The nanobody covered a surface formed by one face of a helix and the C-terminal tail of its target, a bacterial TonB family protein. All structures and changes in binding described here were computed, and none was measured.

Target: MRGGLNNRGPAASGGSGKAARSREEIELIFDRNKGRIYSLYACALRDNAELQGKLVLEFTIAPSGEVTMCRVVSSELKDPDLERKIIALVRLFRFDPKDVDSVTTTKPIDFFPA

Starting nanobody: QVQLVESGGGLVQPGGSLRLSCAASGFTLRGLATAWFRQAPGKEREGVSWLSSDGRRTTYVDSVKDRFTISRHNANNTVYLQMNMLKPEDTAIYYCAAMSPGKVVMMEQFFDYWGQGTQVTVSS

Computed backbone of the complex, before any changes:
Amino acid sequence: MRGGLNNRGPAASGGSGKAARSREEIELIFDRNKGRIYSLYACALRDNAELQGKLVLEFTIAPSGEVTMCRVVSSELKDPDLERKIIALVRLFRFDPKDVDSVTTTKPIDFFPA
Amino acid sequence: QVQLVESGGGLVQPGGSLRLSCAASGFTLRGLATAWFRQAPGKEREGVSWLSSDGRRTTYVDSVKDRFTISRHNANNTVYLQMNMLKPEDTAIYYCAAMSPGKVVMMEQFFDYWGQGTQVTVSS
Repeated sequence: MRGGLNNRGPAASGGSGKAARSREEIELIFDRNKGRIYSLYACALRDNAELQGKLVLEFTIAPSGEVTMCRVVSSELKDPDLERKIIALVRLFRFDPKDVDSVTTTKPIDFFPA
Repeated sequence: QVQLVESGGGLVQPGGSLRLSCAASGFTLRGLATAWFRQAPGKEREGVSWLSSDGRRTTYVDSVKDRFTISRHNANNTVYLQMNMLKPEDTAIYYCAAMSPGKVVMMEQFFDYWGQGTQVTVSS
């Protein structure tokens, strides 16, 4: 068994009465892109061996599947360049278009050197 | 077969202690990054403690810092989680996990070996 779920941010139905995009779909898309996230951190770690910690992102997914907002809620990394690159990557994620309300939720990611 | 098996969970009063064990069979834990995760009722699974592949670095989620200790004992191919001063909010199923060699980063998605979990219940 492999779980990609660290913590659920709030996922809410919108005011339109439509179903909300599932947390499982969100976790699947992050899992599909984990190698790209890994590469960004691994590269930054070469320049700063002390780089580690929890990063909490907040992001909005439109019905179109586009990520229309992504920001850092909190970061133990204290590496603005890495944070910016991760944000840019998340904004490139594409979810399946669905007849759902926009959702704003969070994704905590733990980064520790192996 | 390759597996991780957790044991040592149970019912304990607040302030009590438990030691969780995670025994590996079919592969060697020496040199592998390892971690403990937990999933409380109605919550998503979260990381609790991490041990680097060389065993020199340990990290803990803030809520368990100074109460929990992760260790790996290579002679018996086992990872432990010593849990002291337990609180009701520590109630969860605890899973051990191990990473294949060659990874640089301990992201949850890169742990390749997972146990089935052991229940820890802290109730007053």

Residues are numbered sequentially along each chain, not by an antibody scheme. At the start, the binder's CDR3 lay against target K34, I37, Y38 and Y41 on the helix, and joined CDR2 in covering the tail from D110 to A114. Each mutant was compared with the parent, the best design up to that point. All replacements were in the binder.

## Mutant 1: R57H + D112R

Binder R57, in CDR2, grazed target P113 and A114, while binder D112, in CDR3, had no steady contact. Predicted affinity was far lower. No reliable pose emerged, and the sparse original contacts do not explain why.

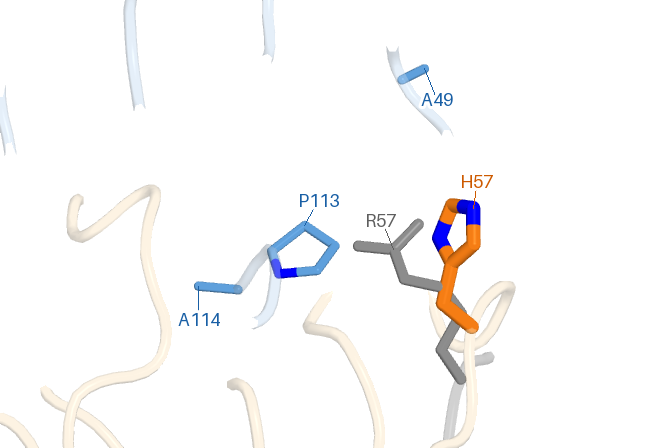
R57H near target A49, P113 and A114, with the old side chain gray, the new one orange and target residues blue. Dashes in these pictures mark polar contacts in a single prediction; the discussion ignores those that don't recur across predictions.

## Mutant 2: M99I + M106L

In CDR3, M99 brushed target A114, while M106 made a backbone hydrogen bond with target F112 and packed against F112 and A114. The mutant underperformed badly in silico and could not be placed with confidence. Branched side chains may fit the tail less well than flexible methionine, though either replacement could have been responsible.

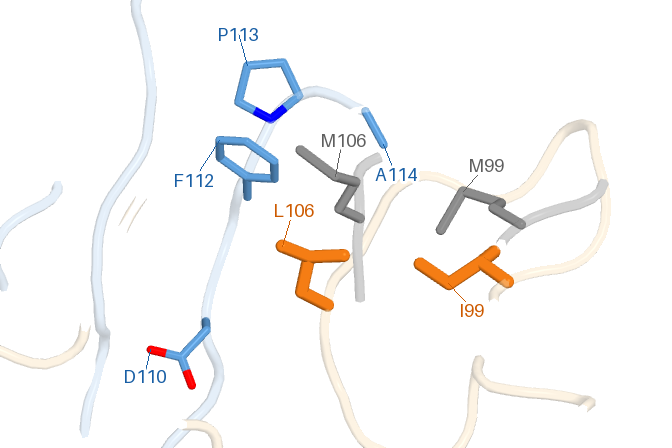
M106L and M99I with target D110, F112, P113 and A114.

## Mutant 3: S53M + Q109W

S53, in CDR2, scarcely reached target A114. Q109, in CDR3, lay against target K34 and hydrogen-bonded to it through the backbone. Predicted affinity was far higher, and this mutant became the parent.

M53 packed against target A114. W109 kept the hydrogen bond and spread across target F30, D31, K34, I37, K107 and I109. Binder V104 also gained target L45, and binder V105 gained target F111 and F112. More buried nonpolar surface probably helped, but neither replacement was tested alone.

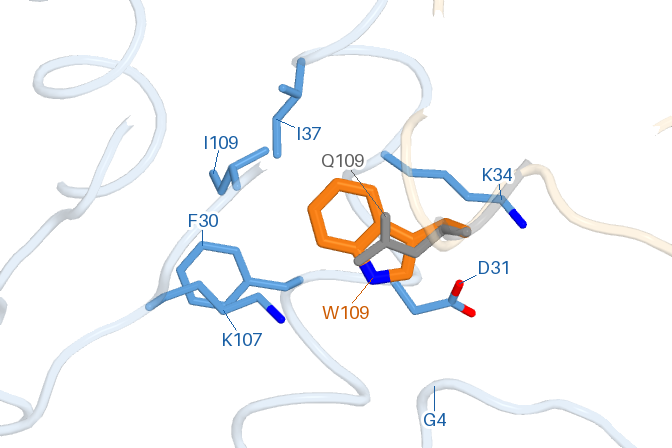
Q109W among target G4, F30, D31, K34, I37, K107 and I109.

## Mutant 4: V104T

V104, in CDR3, touched target Y38, Y41 and L45, and its backbone hydrogen-bonded to Y38 and A114. This mutant underperformed the parent in silico. Threonine made hydrogen bonds to both partners but gave up the packing, and binder V105 lost target F111 and F112. The loop probably sat less snugly, with nothing gained in return.

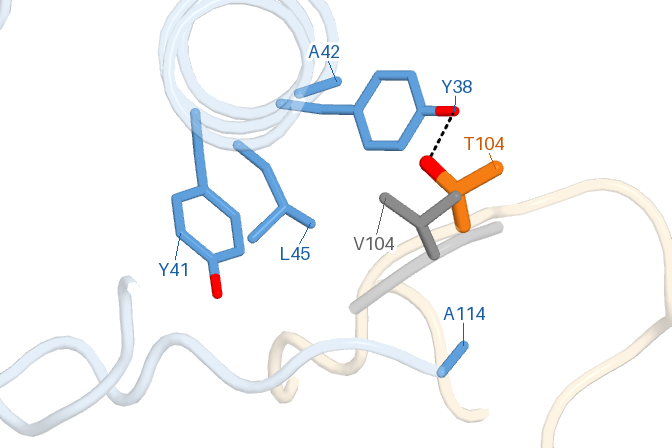
V104T beside target Y38, Y41, A42, L45 and A114.

## Mutant 5: T59Y

T59, in CDR2, touched only target F112. Predicted affinity rose, and Y59 was carried forward. Tyrosine retained F112 and also reached target Q52 and P113, probably because its flat ring could cover more of the phenylalanine and proline surface.

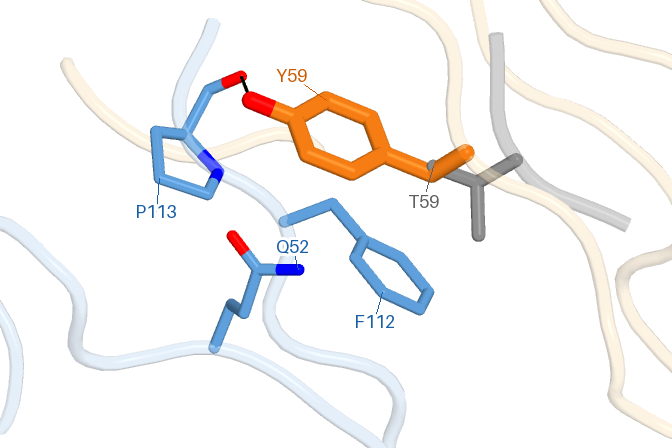
T59Y with target Q52, F112 and P113.

## Mutant 6: S52L + M53W

In CDR2, S52 skimmed target P113 and A114, and M53 rested on A114. The pair left predicted affinity far lower. L52 packed against A114, but W53 hardly met it. Binder framework residues gained contacts, including a salt bridge from E46 to target K54, while binder K103 lost its packing and V104 its hydrogen bond with target Y38. Extra bulk at the tail may have tilted the binder away from the helix.

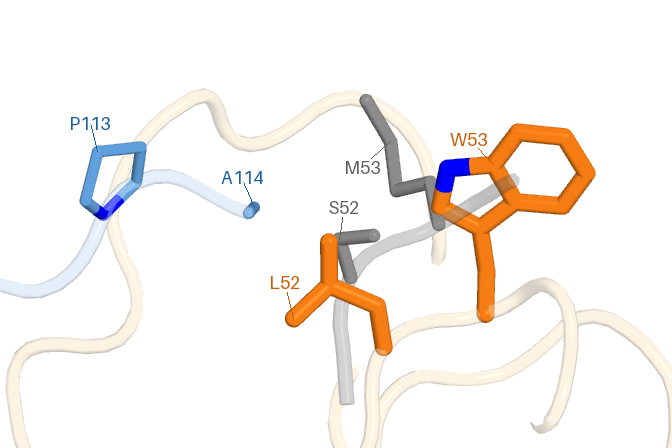
S52L and M53W near target P113 and A114.

## Mutant 7: Y59T + K103R

Y59 covered target Q52, F112 and P113, and K103, in CDR3, leaned on target Y38. In silico, the mutant underperformed. R103 still touched Y38, but T59 reached only F112, and binder V105 lost target F111 and F112. Undoing the earlier tyrosine gain could account for the result, leaving arginine's effect uncertain.

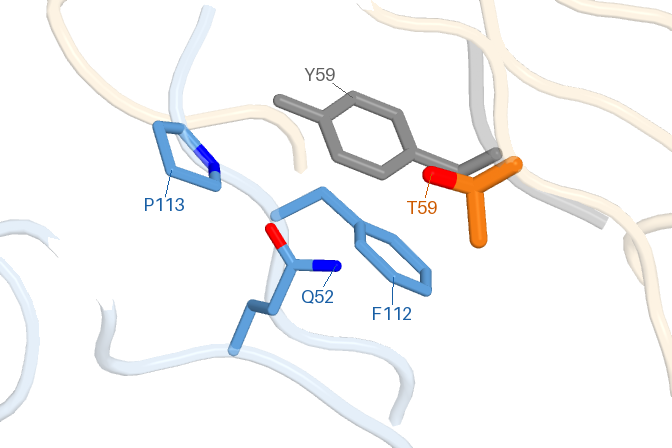
Y59T with target Q52, F112 and P113.

## Mutant 8: Y59L + G102H

Y59 lay across target Q52, F112 and P113, while G102, in CDR3, just grazed target Y38. Predicted affinity fell sharply. Leucine missed P113, histidine found no steady partner, and binder V104 and V105 lost some packing. Removing the ring may have hurt, as may losing glycine's backbone freedom.

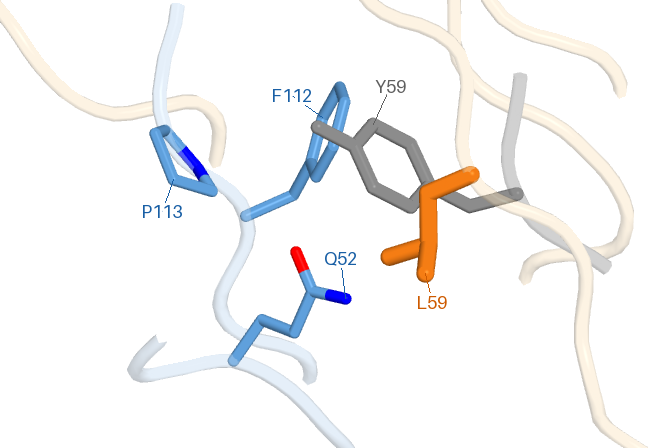
Y59L beside target Q52, F112 and P113.

## Mutant 9: V105F

V105, in CDR3, sat between target Y38 and Y41 on the helix and target F111 and F112 on the tail. This single replacement underperformed by a wide margin in silico. Phenylalanine kept the tyrosines and added target A42 and L45, but left both tail residues. Binder V104 also lost its hydrogen bond to Y38, and binder Y59 lost target P113. The ring was probably too large to sit between helix and tail.

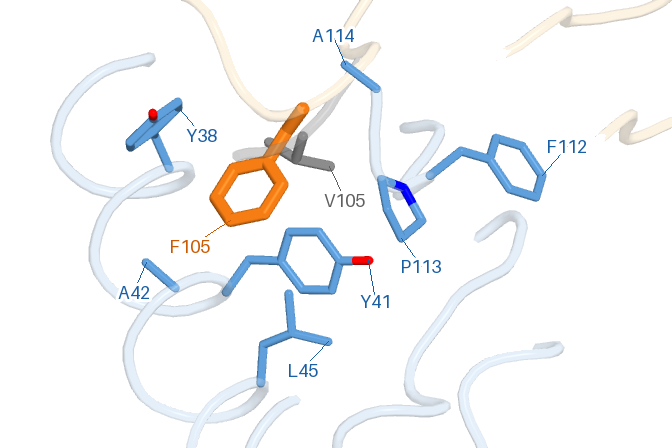
V105F among target Y38, Y41, A42, L45, F112, P113 and A114.

## Mutant 10: Y59R + F110W

Y59 contacted target Q52, F112 and P113, and binder F110, in CDR3, lay against target K34 and Y38. Predicted affinity was much lower. R59 formed a salt bridge with target E76 but lost Q52 and P113. W110 lost K34, and binder V104 no longer hydrogen-bonded to Y38. An exposed charge pair apparently could not repay the combined losses.

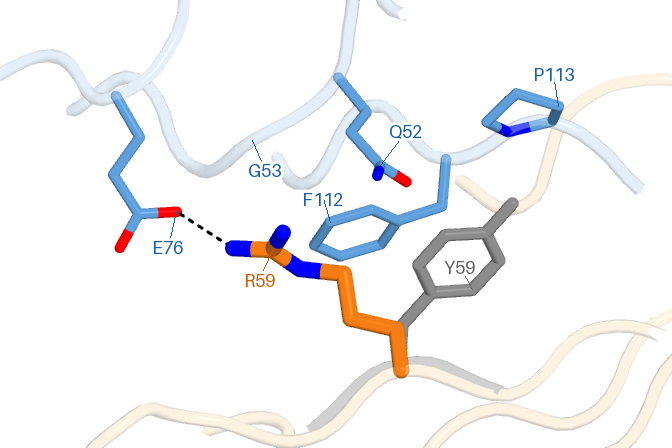
Y59R with target Q52, G53, E76, F112 and P113.

## Mutant 11: K103W + V104Y

Both residues touched target Y38, and V104 also reached target A42 and L45 and made backbone hydrogen bonds to Y38 and A114. The mutant underperformed in silico. W103 stayed on Y38, but Y104 kept only the backbone bond to A114, suggesting that its ring could not settle against the helix.

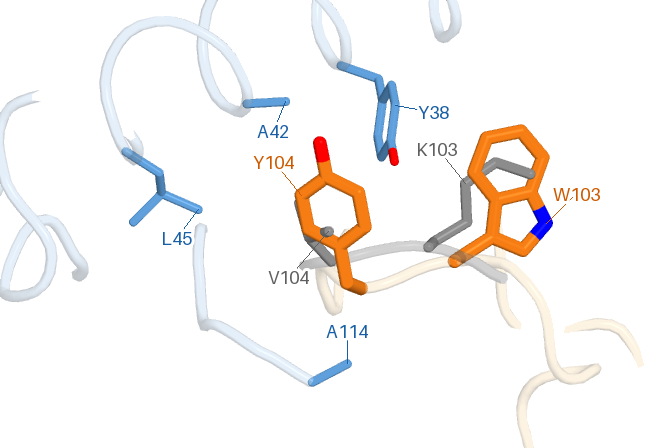
V104Y and K103W near target Y38, A42, L45 and A114.

## Mutant 12: K103V + F111L

K103 rested on target Y38, and binder F111, in CDR3, brushed target R2. Predicted affinity dropped steeply, with no dependable pose. These contacts offer little explanation, although either residue might have supported the loop's shape.

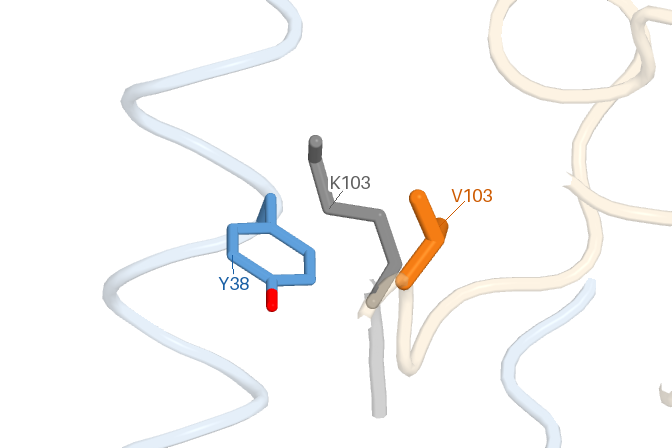
K103V beside target Y38.

## Mutant 13: W50Y + M107V

W50, in CDR2, packed against target D110 and F112. M107, in CDR3, reached target I37, Y38 and F111. The mutant greatly underperformed in silico, and its placement was uncertain. Both side chains became smaller, which may have left gaps at the center of the interface.

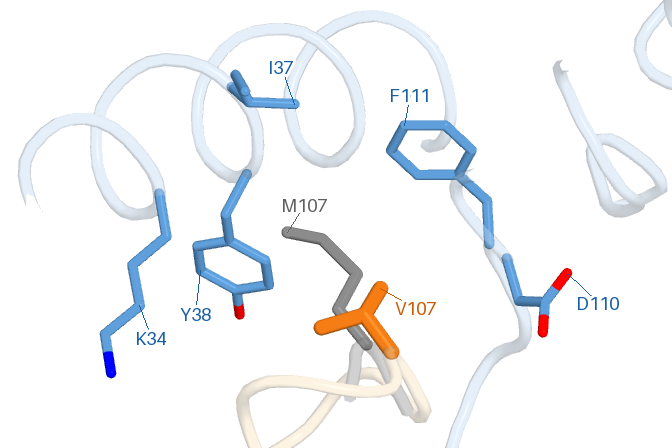
M107V with target K34, I37, Y38, D110 and F111.

## Mutant 14: Y59L + F111A

Y59 spanned target Q52, F112 and P113, whereas binder F111 only skimmed target R2. Predicted affinity was far below the parent's. L59 merely grazed Q52, A111 had no steady contact, and binder K103, V104 and V105 each lost packing. Leucine again covered less of the tail, though the alanine may also have loosened CDR3.

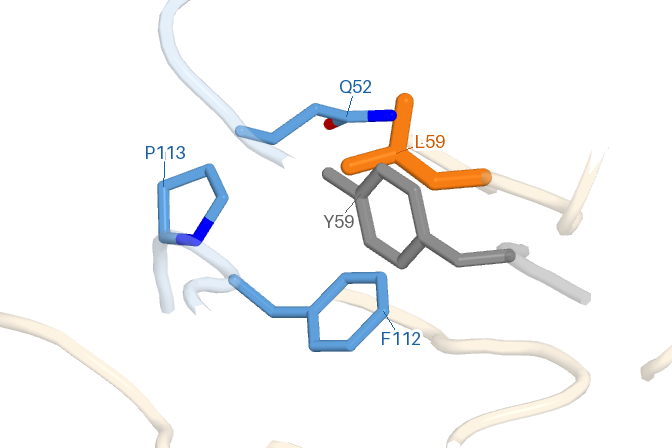
Y59L near target Q52, F112 and P113.

## Mutant 15: V104D + W109E

V104 touched target Y38, A42 and L45, with backbone hydrogen bonds to Y38 and A114. W109 covered target F30, D31, K34, I37, K107 and I109. This mutant outperformed the parent in silico and took its place.

The pose shifted. D104 packed against and hydrogen-bonded to Y38, keeping the bond to A114. E109 formed a salt bridge with target K107 and backbone hydrogen bonds to target R2 and K34, although it lay near the like charge of target E27. Binder framework residues R45 and W114 gained contact with target G4. Acidic side chains plausibly suited this basic neighborhood, but the two replacements and the shift cannot be separated.

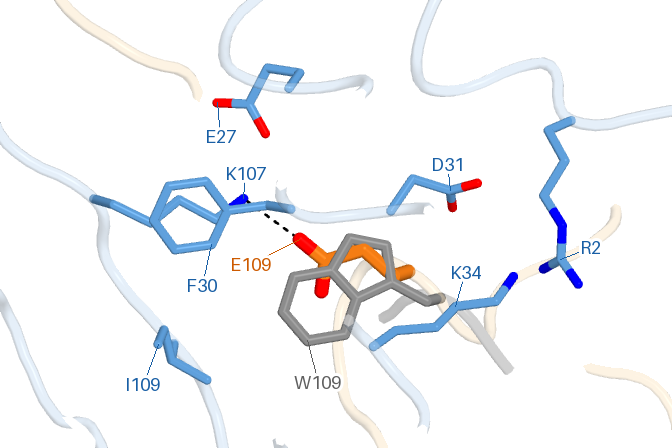
W109E among target R2, E27, F30, D31, K34, K107 and I109.

## Mutant 16: S52N + Y59W

S52 lightly touched target P113 and A114. Y59 now packed against target F112 and P113 and hydrogen-bonded to the P113 backbone. Predicted affinity was far lower. N52 packed against A114, and W59 kept the packing but lost the hydrogen bond. Binder R45, V105 and W114 also lost contacts. The missing hydroxyl or crowding at the tail could have been responsible.

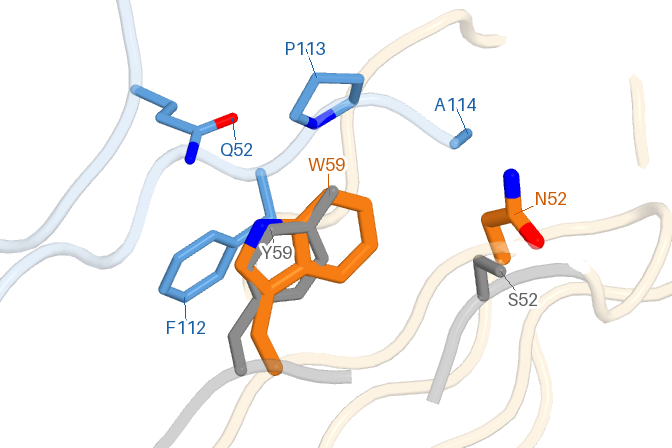
Y59W and S52N with target Q52, F112, P113 and A114.

## The design and its target

Mutant 15 was the best overall, carrying S53M + T59Y + V104D + Q109E relative to the start. Its predicted affinity was far higher than the starting design's, and its interface was modelled with confidence.

Final nanobody: QVQLVESGGGLVQPGGSLRLSCAASGFTLRGLATAWFRQAPGKEREGVSWLSMDGRRTYYVDSVKDRFTISRHNANNTVYLQMNMLKPEDTAIYYCAAMSPGKDVMMEEFFDYWGQGTQVTVSS

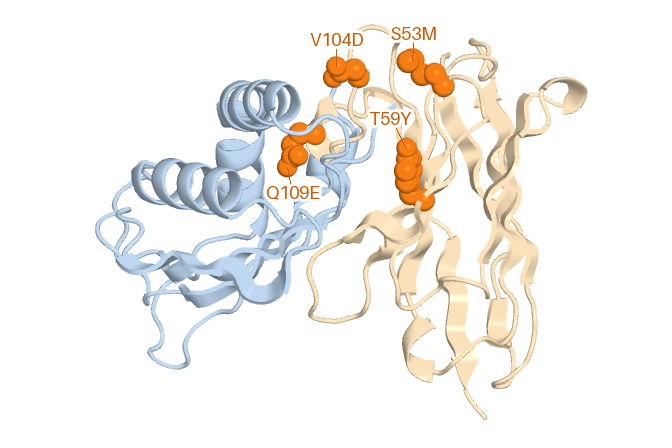
The final complex, with the target pale blue, the binder pale orange and side chains that differ from the start as orange spheres.

The predictions favored a binder that held helix and tail together. In CDR3, that meant a compact valine at 105 between them, M106 along the tail backbone, and M107 and F110 against the helix around target K34 and Y38. In CDR2, W50 and M53 covered the tail, and tyrosine at 59 suited target F112 and P113. Among these, only positions 59 and 105 were tested singly.

Binder position 109 accommodated either broad tryptophan packing or a glutamate paired with target K107, the latter favored together with D104 hydrogen-bonding to target Y38. The predictions argued against phenylalanine at binder 105 and threonine at 104. Less directly, they disfavored paired replacements that enlarged S52, removed Y59, or altered W50, M106, M107 or F111 of the binder. New contacts tended not to pay when they came at the cost of the hold on target Y38 and the tail.